# Design review: a minibinder against a CheW-like domain

The starting design is a 64-residue minibinder that lays two helices against a CheW-like domain-containing protein from Bacillales. Every structure and every effect on binding described here is computed, not measured.

Target sequence: MAKVIVFHAGKEEYALPVDTIVSIEKSEGINPIPHLPSFVLGVTKVRGELIPVFDLAEILYSSSLDRTDAFLIVVKSEIMTIGLLVKEAKEILEFSDAALTQVGLLAYGKADYFSGIINLEDRMLTQINPDRLVAGLKGITDIQTYVTEQEVQSN

Starting design: NKQIKKIIKKLKTKIKKHIKEIKEIKKEGDSSEETKKSIRELRNIIQIQKLLIEILIEILEQEQ

Folding the sequences together gives this model.
Amino acid sequence: MAKVIVFHAGKEEYALPVDTIVSIEKSEGINPIPHLPSFVLGVTKVRGELIPVFDLAEILYSSSLDRTDAFLIVVKSEIMTIGLLVKEAKEILEFSDAALTQVGLLAYGKADYFSGIINLEDRMLTQINPDRLVAGLKGITDIQTYVTEQEVQSN
Amino acid sequence: NKQIKKIIKKLKTKIKKHIKEIKEIKKEGDSSEETKKSIRELRNIIQIQKLLIEILIEILEQEQ
Repeated sequence: MAKVIVFHAGKEEYALPVDTIVSIEKSEGINPIPHLPSFVLGVTKVRGELIPVFDLAEILYSSSLDRTDAFLIVVKSEIMTIGLLVKEAKEILEFSDAALTQVGLLAYGKADYFSGIINLEDRMLTQINPDRLVAGLKGITDIQTYVTEQEVQSN
Repeated sequence: NKQIKKIIKKLKTKIKKHIKEIKEIKKEGDSSEETKKSIRELRNIIQIQKLLIEILIEILEQEQ
């Protein structure tokens, strides 16, 4: 049995493996950053660490999220810890391996941040690989530099 | 194999539903920014679902 956090981006359900999750928090205190890509909402401080916050709906759909009642999923990745702003991050779903179809190996080069599809009788969830998502973001090196510089300035 | 075909069928059904939803929104004739954003979102959902179908078909072809 495997476990995921279920959340919404637009009208679709997505999933992140629970072992990649640092925390799920209410969306507060995001400090905007000028001159970065539109999916970068800003930075916020979580447990003493400054992390960038990204609008997942903007990444997926080029359509910014309605921030009303949004949730911040703090997620580990190989490059850096990030915040993903999403809707309805309220459910931990346990599922059998039989429900998972892995797509990551064949998704190479095209939306390669989707790792799998969890197909249940009444639901279908698209699983995201946070390492691939972050590594594929436009301007990720500049974002990483900005966060590091802000950390130095605020200390 | 049978699970992959089932997923493809579900994705095709979702795409048809989203296309119908776009048509209904357009019939209302509302040109607000909120309406344009809703249509853009639905179009991009459809593109993602079409991409997932392409990937799943590739998986089926490799498992033959």

Helix 1 runs past target Thr101, Ile117, Asn119 and Met124, and its Lys14 forms a salt bridge with target Glu12. Helix 2 reaches from target Ser64, across Tyr61 and Phe114, to Val103 and Leu106. Each round mutates the incumbent, meaning the best binder so far.

1. L51E replaces a helix 2 leucine resting on target Ala111. After this mutation, the binder is predicted to hold the target more tightly than the starting design does. Glu51 hydrogen-bonds to the backbone of target Lys110 and Ala111, and binder Asn44 gains a bond to Lys110. The carboxylate probably satisfies backbone amides that leucine cannot. L51E is carried forward.

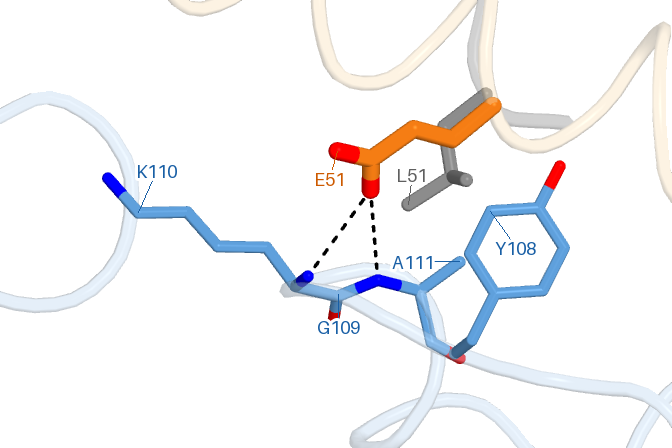
L51E beside target Tyr108, Gly109, Lys110 and Ala111, with the old side chain gray, the new one orange and the target's residues blue. In every panel, a dashed line is a polar contact in that particular model; the text counts only contacts that most of the models share.

2. I55V and E58D shorten two helix 2 side chains: Ile55 touches target Val103, Leu106, Ala107 and Tyr108, and Glu58 touches Leu106. Against the incumbent, predicted binding is equivalent. Val55 keeps Val103 and Ala107, while Asp58 only grazes the target, suggesting that this patch tolerates lighter packing. Neither is kept.

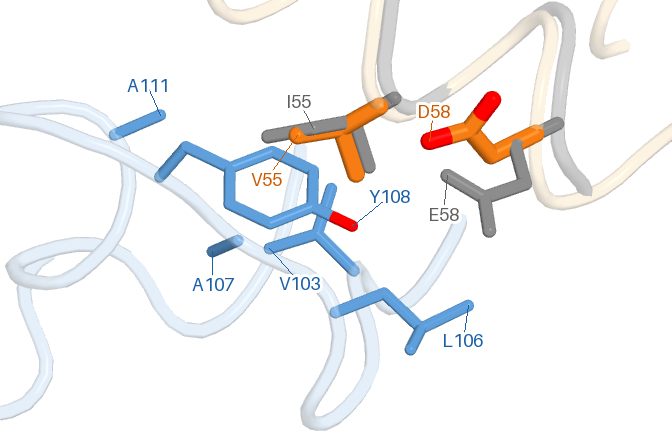
I55V and E58D with target Val103, Leu106, Ala107 and Tyr108.

3. I48L and E51D alter Ile48, seated among target Leu60, Tyr61, Lys110 and Phe114, and the backbone-bonding Glu51. I'd call the pair a predicted loser for binding. Leu48 loses Leu60 and Tyr61, and Asp51 loses the backbone bonds. Different branching, shorter reach or both could be responsible. The incumbent stays.

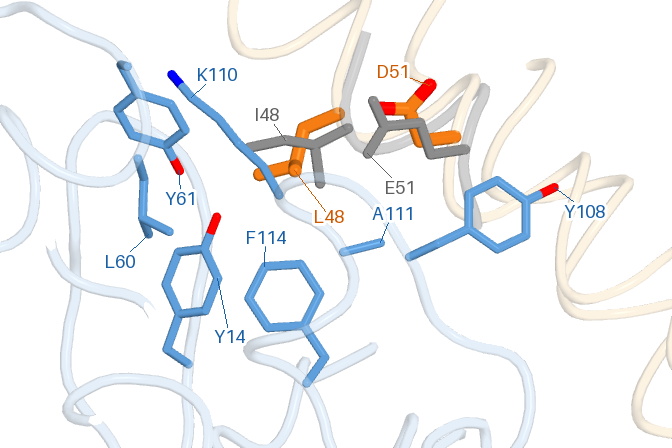
I48L and E51D with target Leu60, Tyr61, Lys110, Ala111 and Phe114.

4. K6L changes a helix 1 lysine that brushes target Asn119, and I48R replaces the isoleucine among target Leu60, Tyr61, Lys110 and Phe114. Relative to the incumbent, the pair is predicted to disfavor complex formation strongly. Leu6 remains marginal. Arg48 bonds to the Leu60 backbone but leaves Lys110 and Phe114. A positive charge in a hydrophobic patch beside a lysine is the likelier cause, though it is not tested alone. Both are dropped.

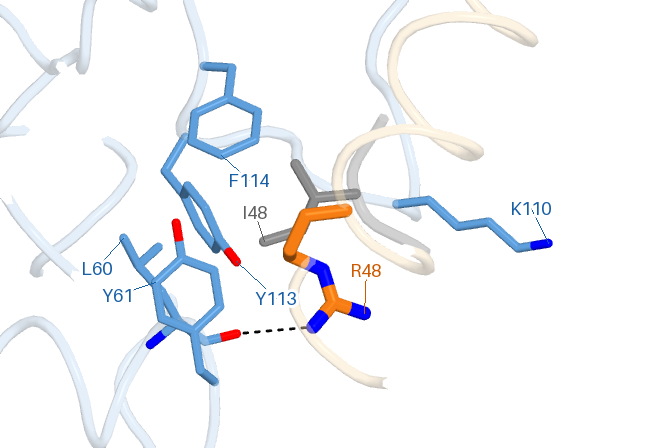
I48R with target Leu60, Tyr61, Lys110 and Phe114.

5. E41F and L42N sit on helix 2, where Glu41 bonds to the backbone of target Lys11 and leans on Tyr61, and Leu42 skims Lys11. Together they diminish predicted affinity. Phe41 meets target Gly10, Tyr61 and Ser63 without that bond, Asn42 finds no stable partner, and binder Asn44 releases target Lys110. The bulky ring may unsettle its neighbors, but either mutation could matter. Neither is kept.

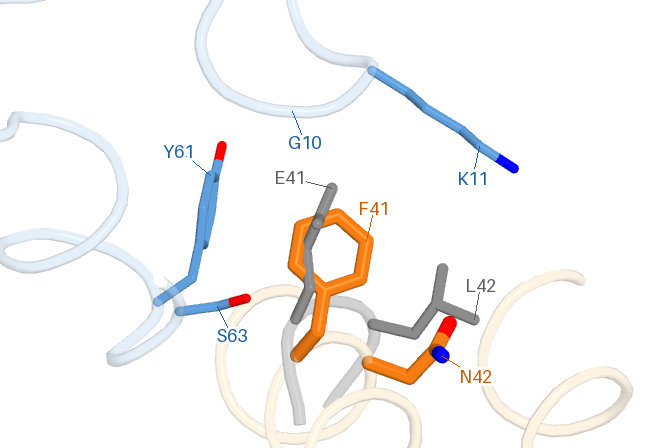
E41F and L42N with target Gly10, Lys11, Tyr61 and Ser63.

6. K10R replaces a helix 1 lysine that bonds to target Asn119 and the Leu120 backbone and lies against Met124. The modelled binder holds on about as tightly as the incumbent. Arg10 adds backbone bonds to target Glu121 and Arg123, which perhaps only replace bonds to water. Lys10 stays.

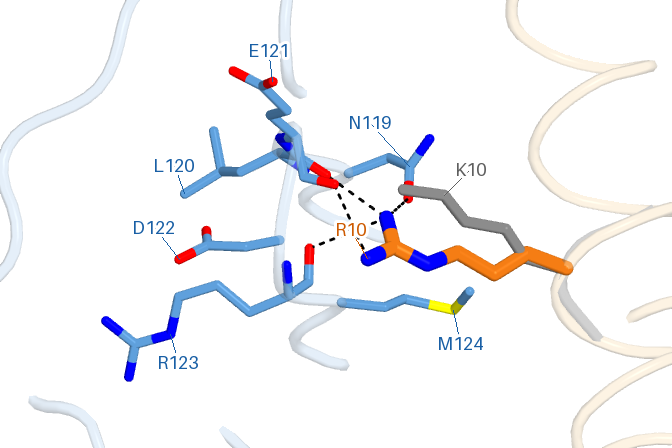
K10R with the target stretch from Asn119 to Met124.

7. Q3Y and N44I replace two amides. Gln3 on helix 1 bonds to target Asn119 and the Ala98 backbone, and Asn44 on helix 2 to target Lys110 and the Tyr61 backbone. Against the incumbent, predicted binding is far worse. Tyr3 disengages, Ile44 keeps its neighbors without hydrogen bonds, and binder Arg40 lets go of target Ser62. Lost polar pairing probably explains the drop, and both mutations are discarded.

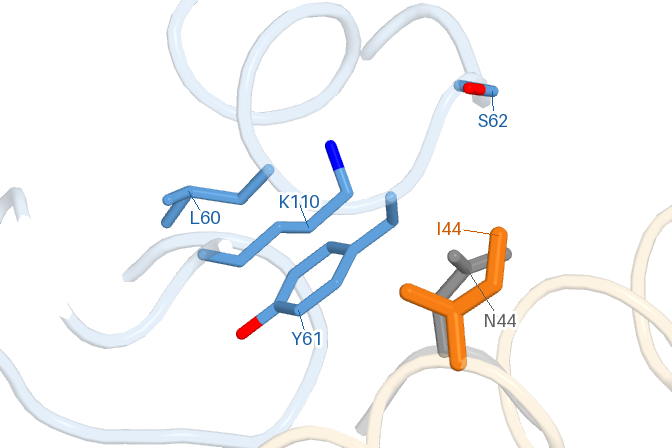
N44I with target Leu60, Tyr61, Ser62 and Lys110.

8. E41Q removes the charge from the glutamate touching target Tyr61 and the Lys11 backbone. I'd call it neutral for predicted binding. Gln41 makes the same contacts, so the charge appears dispensable. The incumbent stands.

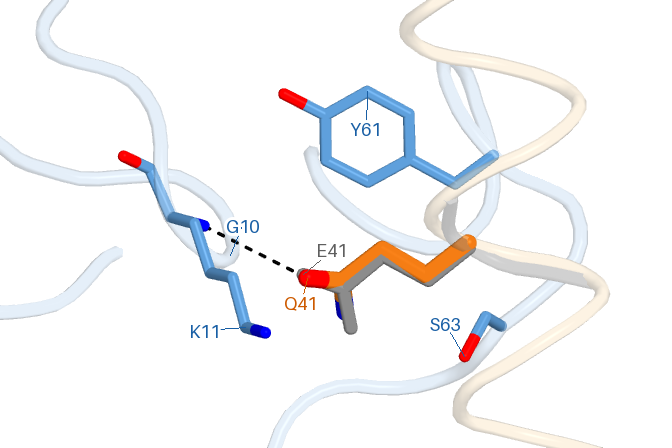
E41Q with target Gly10, Lys11, Tyr61 and Ser63.

9. K6N changes the lysine at the edge of target Asn119, and I45L changes a helix 2 isoleucine lying against target Glu12 and Tyr61. Relative to the incumbent, the pair is predicted to favor complex formation. Asn6 hydrogen-bonds to Asn119 and Leu45 keeps the same partners, although binder Glu41 loses its bond to target Lys11. The gain could come from the new bond, a better leucine fit or both. Both are carried forward with L51E.

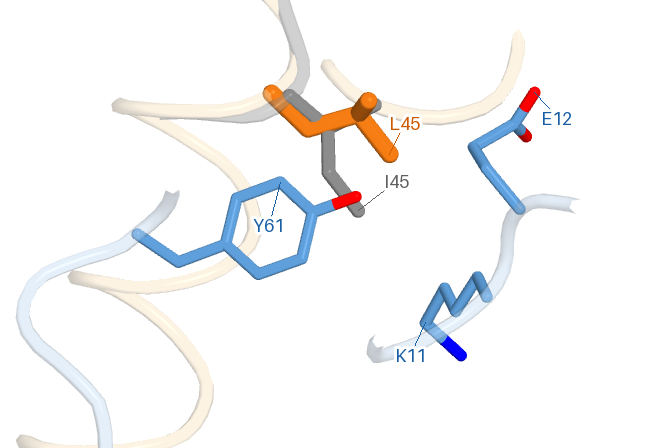
I45L with target Lys11, Glu12 and Tyr61.

10. I7Q puts an amide where helix 1 presses on target Ile117 and Asn119. It diminishes predicted affinity. Gln7 retains those contacts and bonds to target Thr101, but binder Gln3 and Asn6 lose their bonds to Asn119. A polar group here seems to disturb the surrounding network, so Ile7 stays.

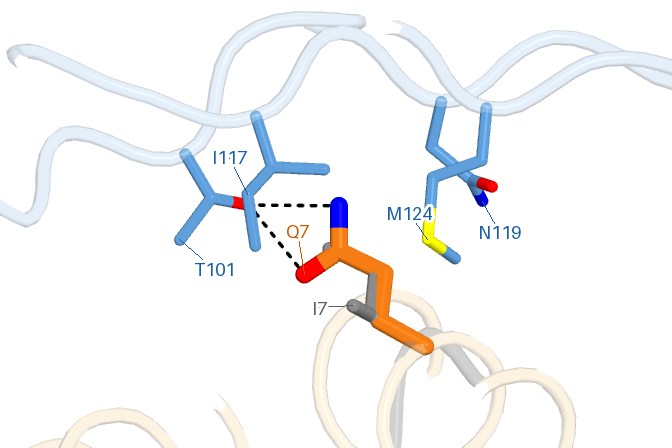
I7Q with target Thr101, Ile117, Asn119 and Met124.

11. H18N replaces a helix 1 histidine that skirts target Lys11 and Glu12, and E54D shortens a helix 2 glutamate bonded to target Tyr108. The binder is expected to hold on about as tightly as the incumbent. Asp54 preserves its bond, and Asn18 gains one to Lys11 that may be too exposed to matter. Neither is adopted.

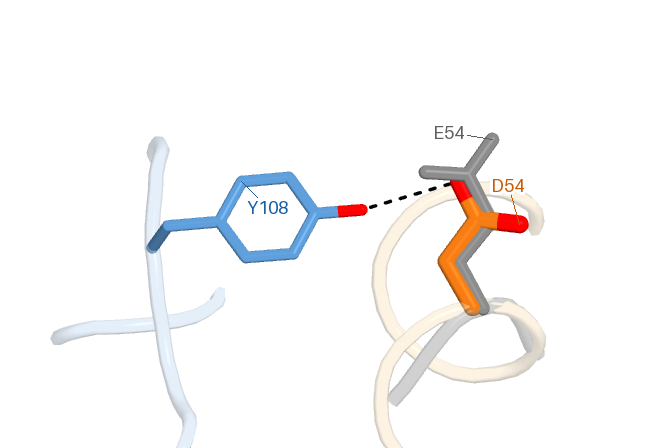
E54D with target Tyr108.

12. K37R changes a helix 2 lysine that lies along target Ser63 and Ser64 and bonds to the latter's backbone. The computed comparison with the incumbent is a tie. Arg37 merely brushes Ser63, implying that the lysine's contacts contribute little. The incumbent remains.

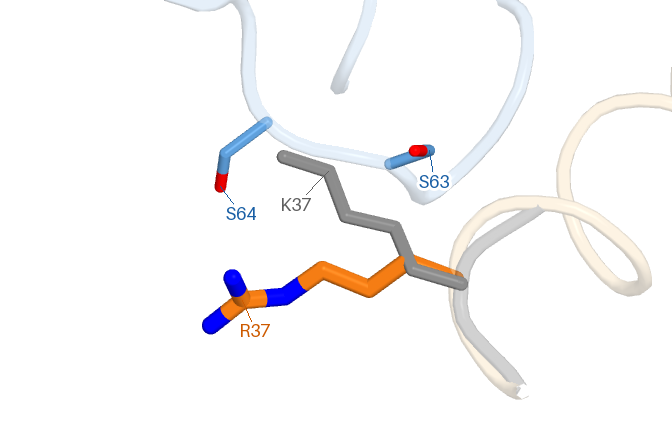
K37R with target Ser63 and Ser64.

13. E21R reverses a helix 1 charge that now scarcely reaches target Lys11. On the prediction, I'd call it neutral for binding. Arg21 has no lasting target contact, probably because it lies outside the working interface. It is not kept.

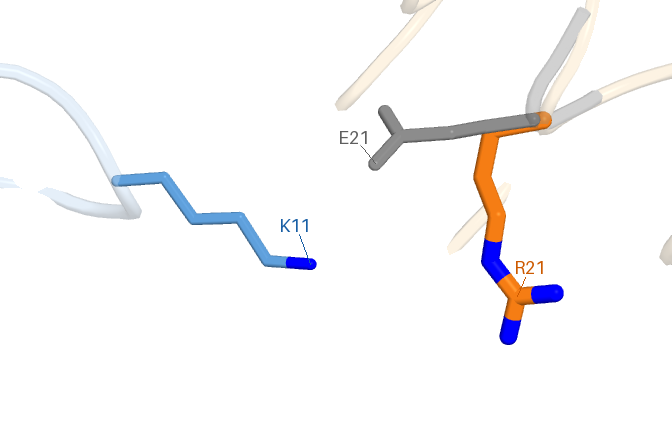
E21R with target Lys11.

14. K37R and E58D alter opposite ends of helix 2, where Lys37 meets target Ser63 and Ser64, and Glu58 meets target Leu106. Relative to the incumbent, modelled complex formation seems unaffected. Both new side chains make only glancing contact, consistent with forgiving edges. Neither is retained.

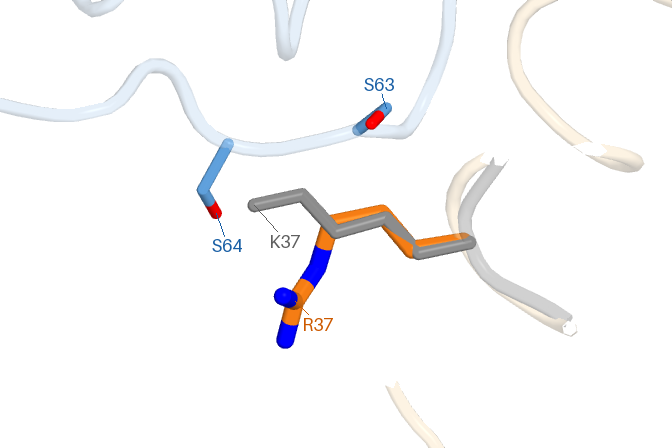
K37R beside target Ser63 and Ser64.

15. Q3E and K10R change two residues bonded to target Asn119, which also reach the target backbone at Ala98 and Leu120, respectively. The pair seems to leave predicted affinity intact. Arg10 reproduces the lysine's contacts while Glu3 loses its bonds, so those bonds may be expendable in this design. The incumbent stays.

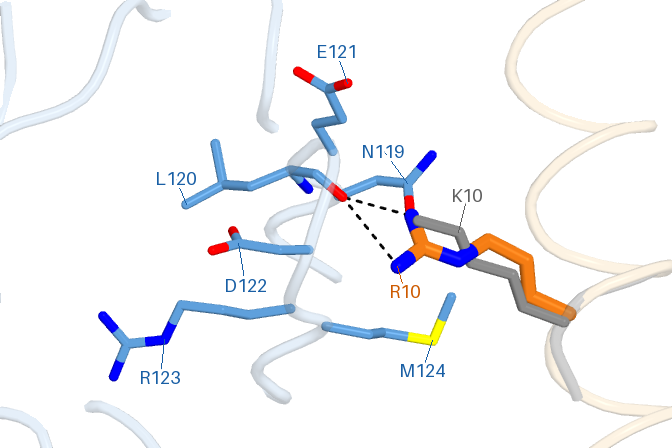
K10R near target Asn119, Leu120 and Met124.

16. K37A truncates the lysine on target Ser63 and Ser64, and E58Q neutralizes the glutamate on target Leu106. The predicted hold is about as tight as the incumbent's. Ala37 and Gln58 hardly reach the target, again suggesting minor roles for both positions. Neither is kept.

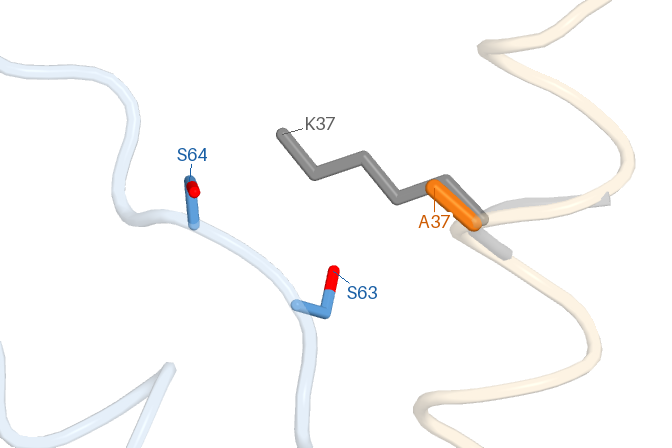
K37A with target Ser63 and Ser64.

17. K10R returns alone, now alongside Asn6 and Leu45, replacing the lysine that contacts target Asn119, Leu120 and Met124. Predicted binding comes out level with the incumbent's. Arg10 keeps the same partners, so either long cation appears to serve. Lys10 remains.

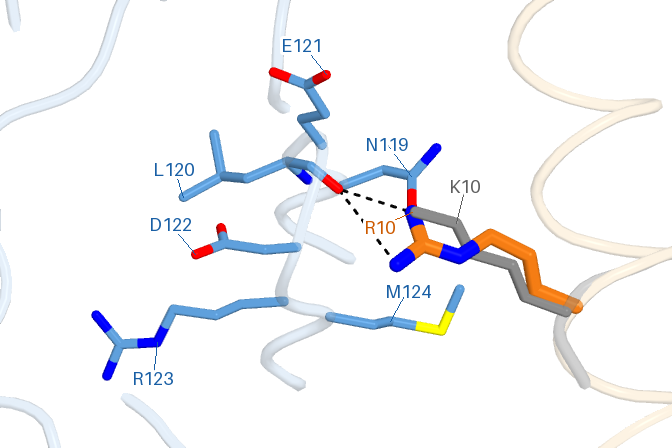
K10R with target Asn119, Leu120 and Met124.

18. Q3H replaces the glutamine bonded to target Asn119 and the Ala98 backbone. I'd call it neutral for computed binding. His3 rests on Asn119 without either bond, and binder Asn44 loses its bond to target Lys110, suggesting that none of these is essential. Gln3 stays.

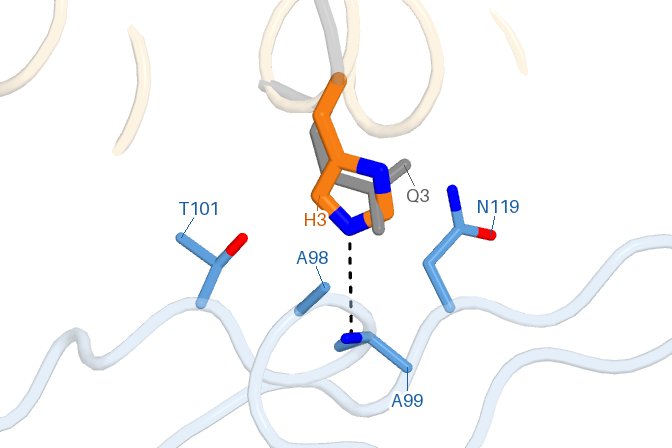
Q3H with target Ala98, Ala99, Thr101 and Asn119.

The best design comes from round 9 and carries K6N, I45L and L51E. It is predicted to bind better than the starting design, and its interface is modelled with confidence.

Final design: NKQIKNIIKKLKTKIKKHIKEIKEIKKEGDSSEETKKSIRELRNLIQIQKELIEILIEILEQEQ

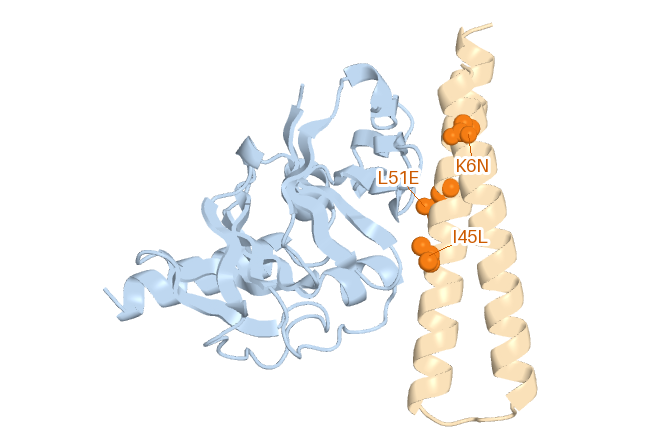
The final complex, with the target pale blue, the binder pale orange and the side chains changed by K6N, I45L and L51E as orange spheres.

The predictions favor a hydrophobic center flanked by polar side chains that reach the target's backbone. On binder helix 2, that means Ile48 against target Leu60, Tyr61 and Phe114, Asn44 at the Tyr61 backbone, and Glu51 at the backbone of Lys110 and Ala111. L51E is the only gain traced to a single mutation; Asn6 and Leu45 are favored as a pair. On helix 1, the predictions favor nonpolar Ile7 against target Ile117 and accept lysine or arginine at position 10.

Binder positions 18, 21, 37, 54, 55 and 58 tolerate the substitutions tried, without predicted gain. Position 3 accepts glutamate or histidine in the later incumbent, which hints that N44I drives the large loss in round 7. The predictions argue against glutamine at position 7. They also caution against arginine or leucine at 48, isoleucine at 44, aspartate at 51, and phenylalanine at 41 with asparagine at 42, although that evidence comes only from paired mutations.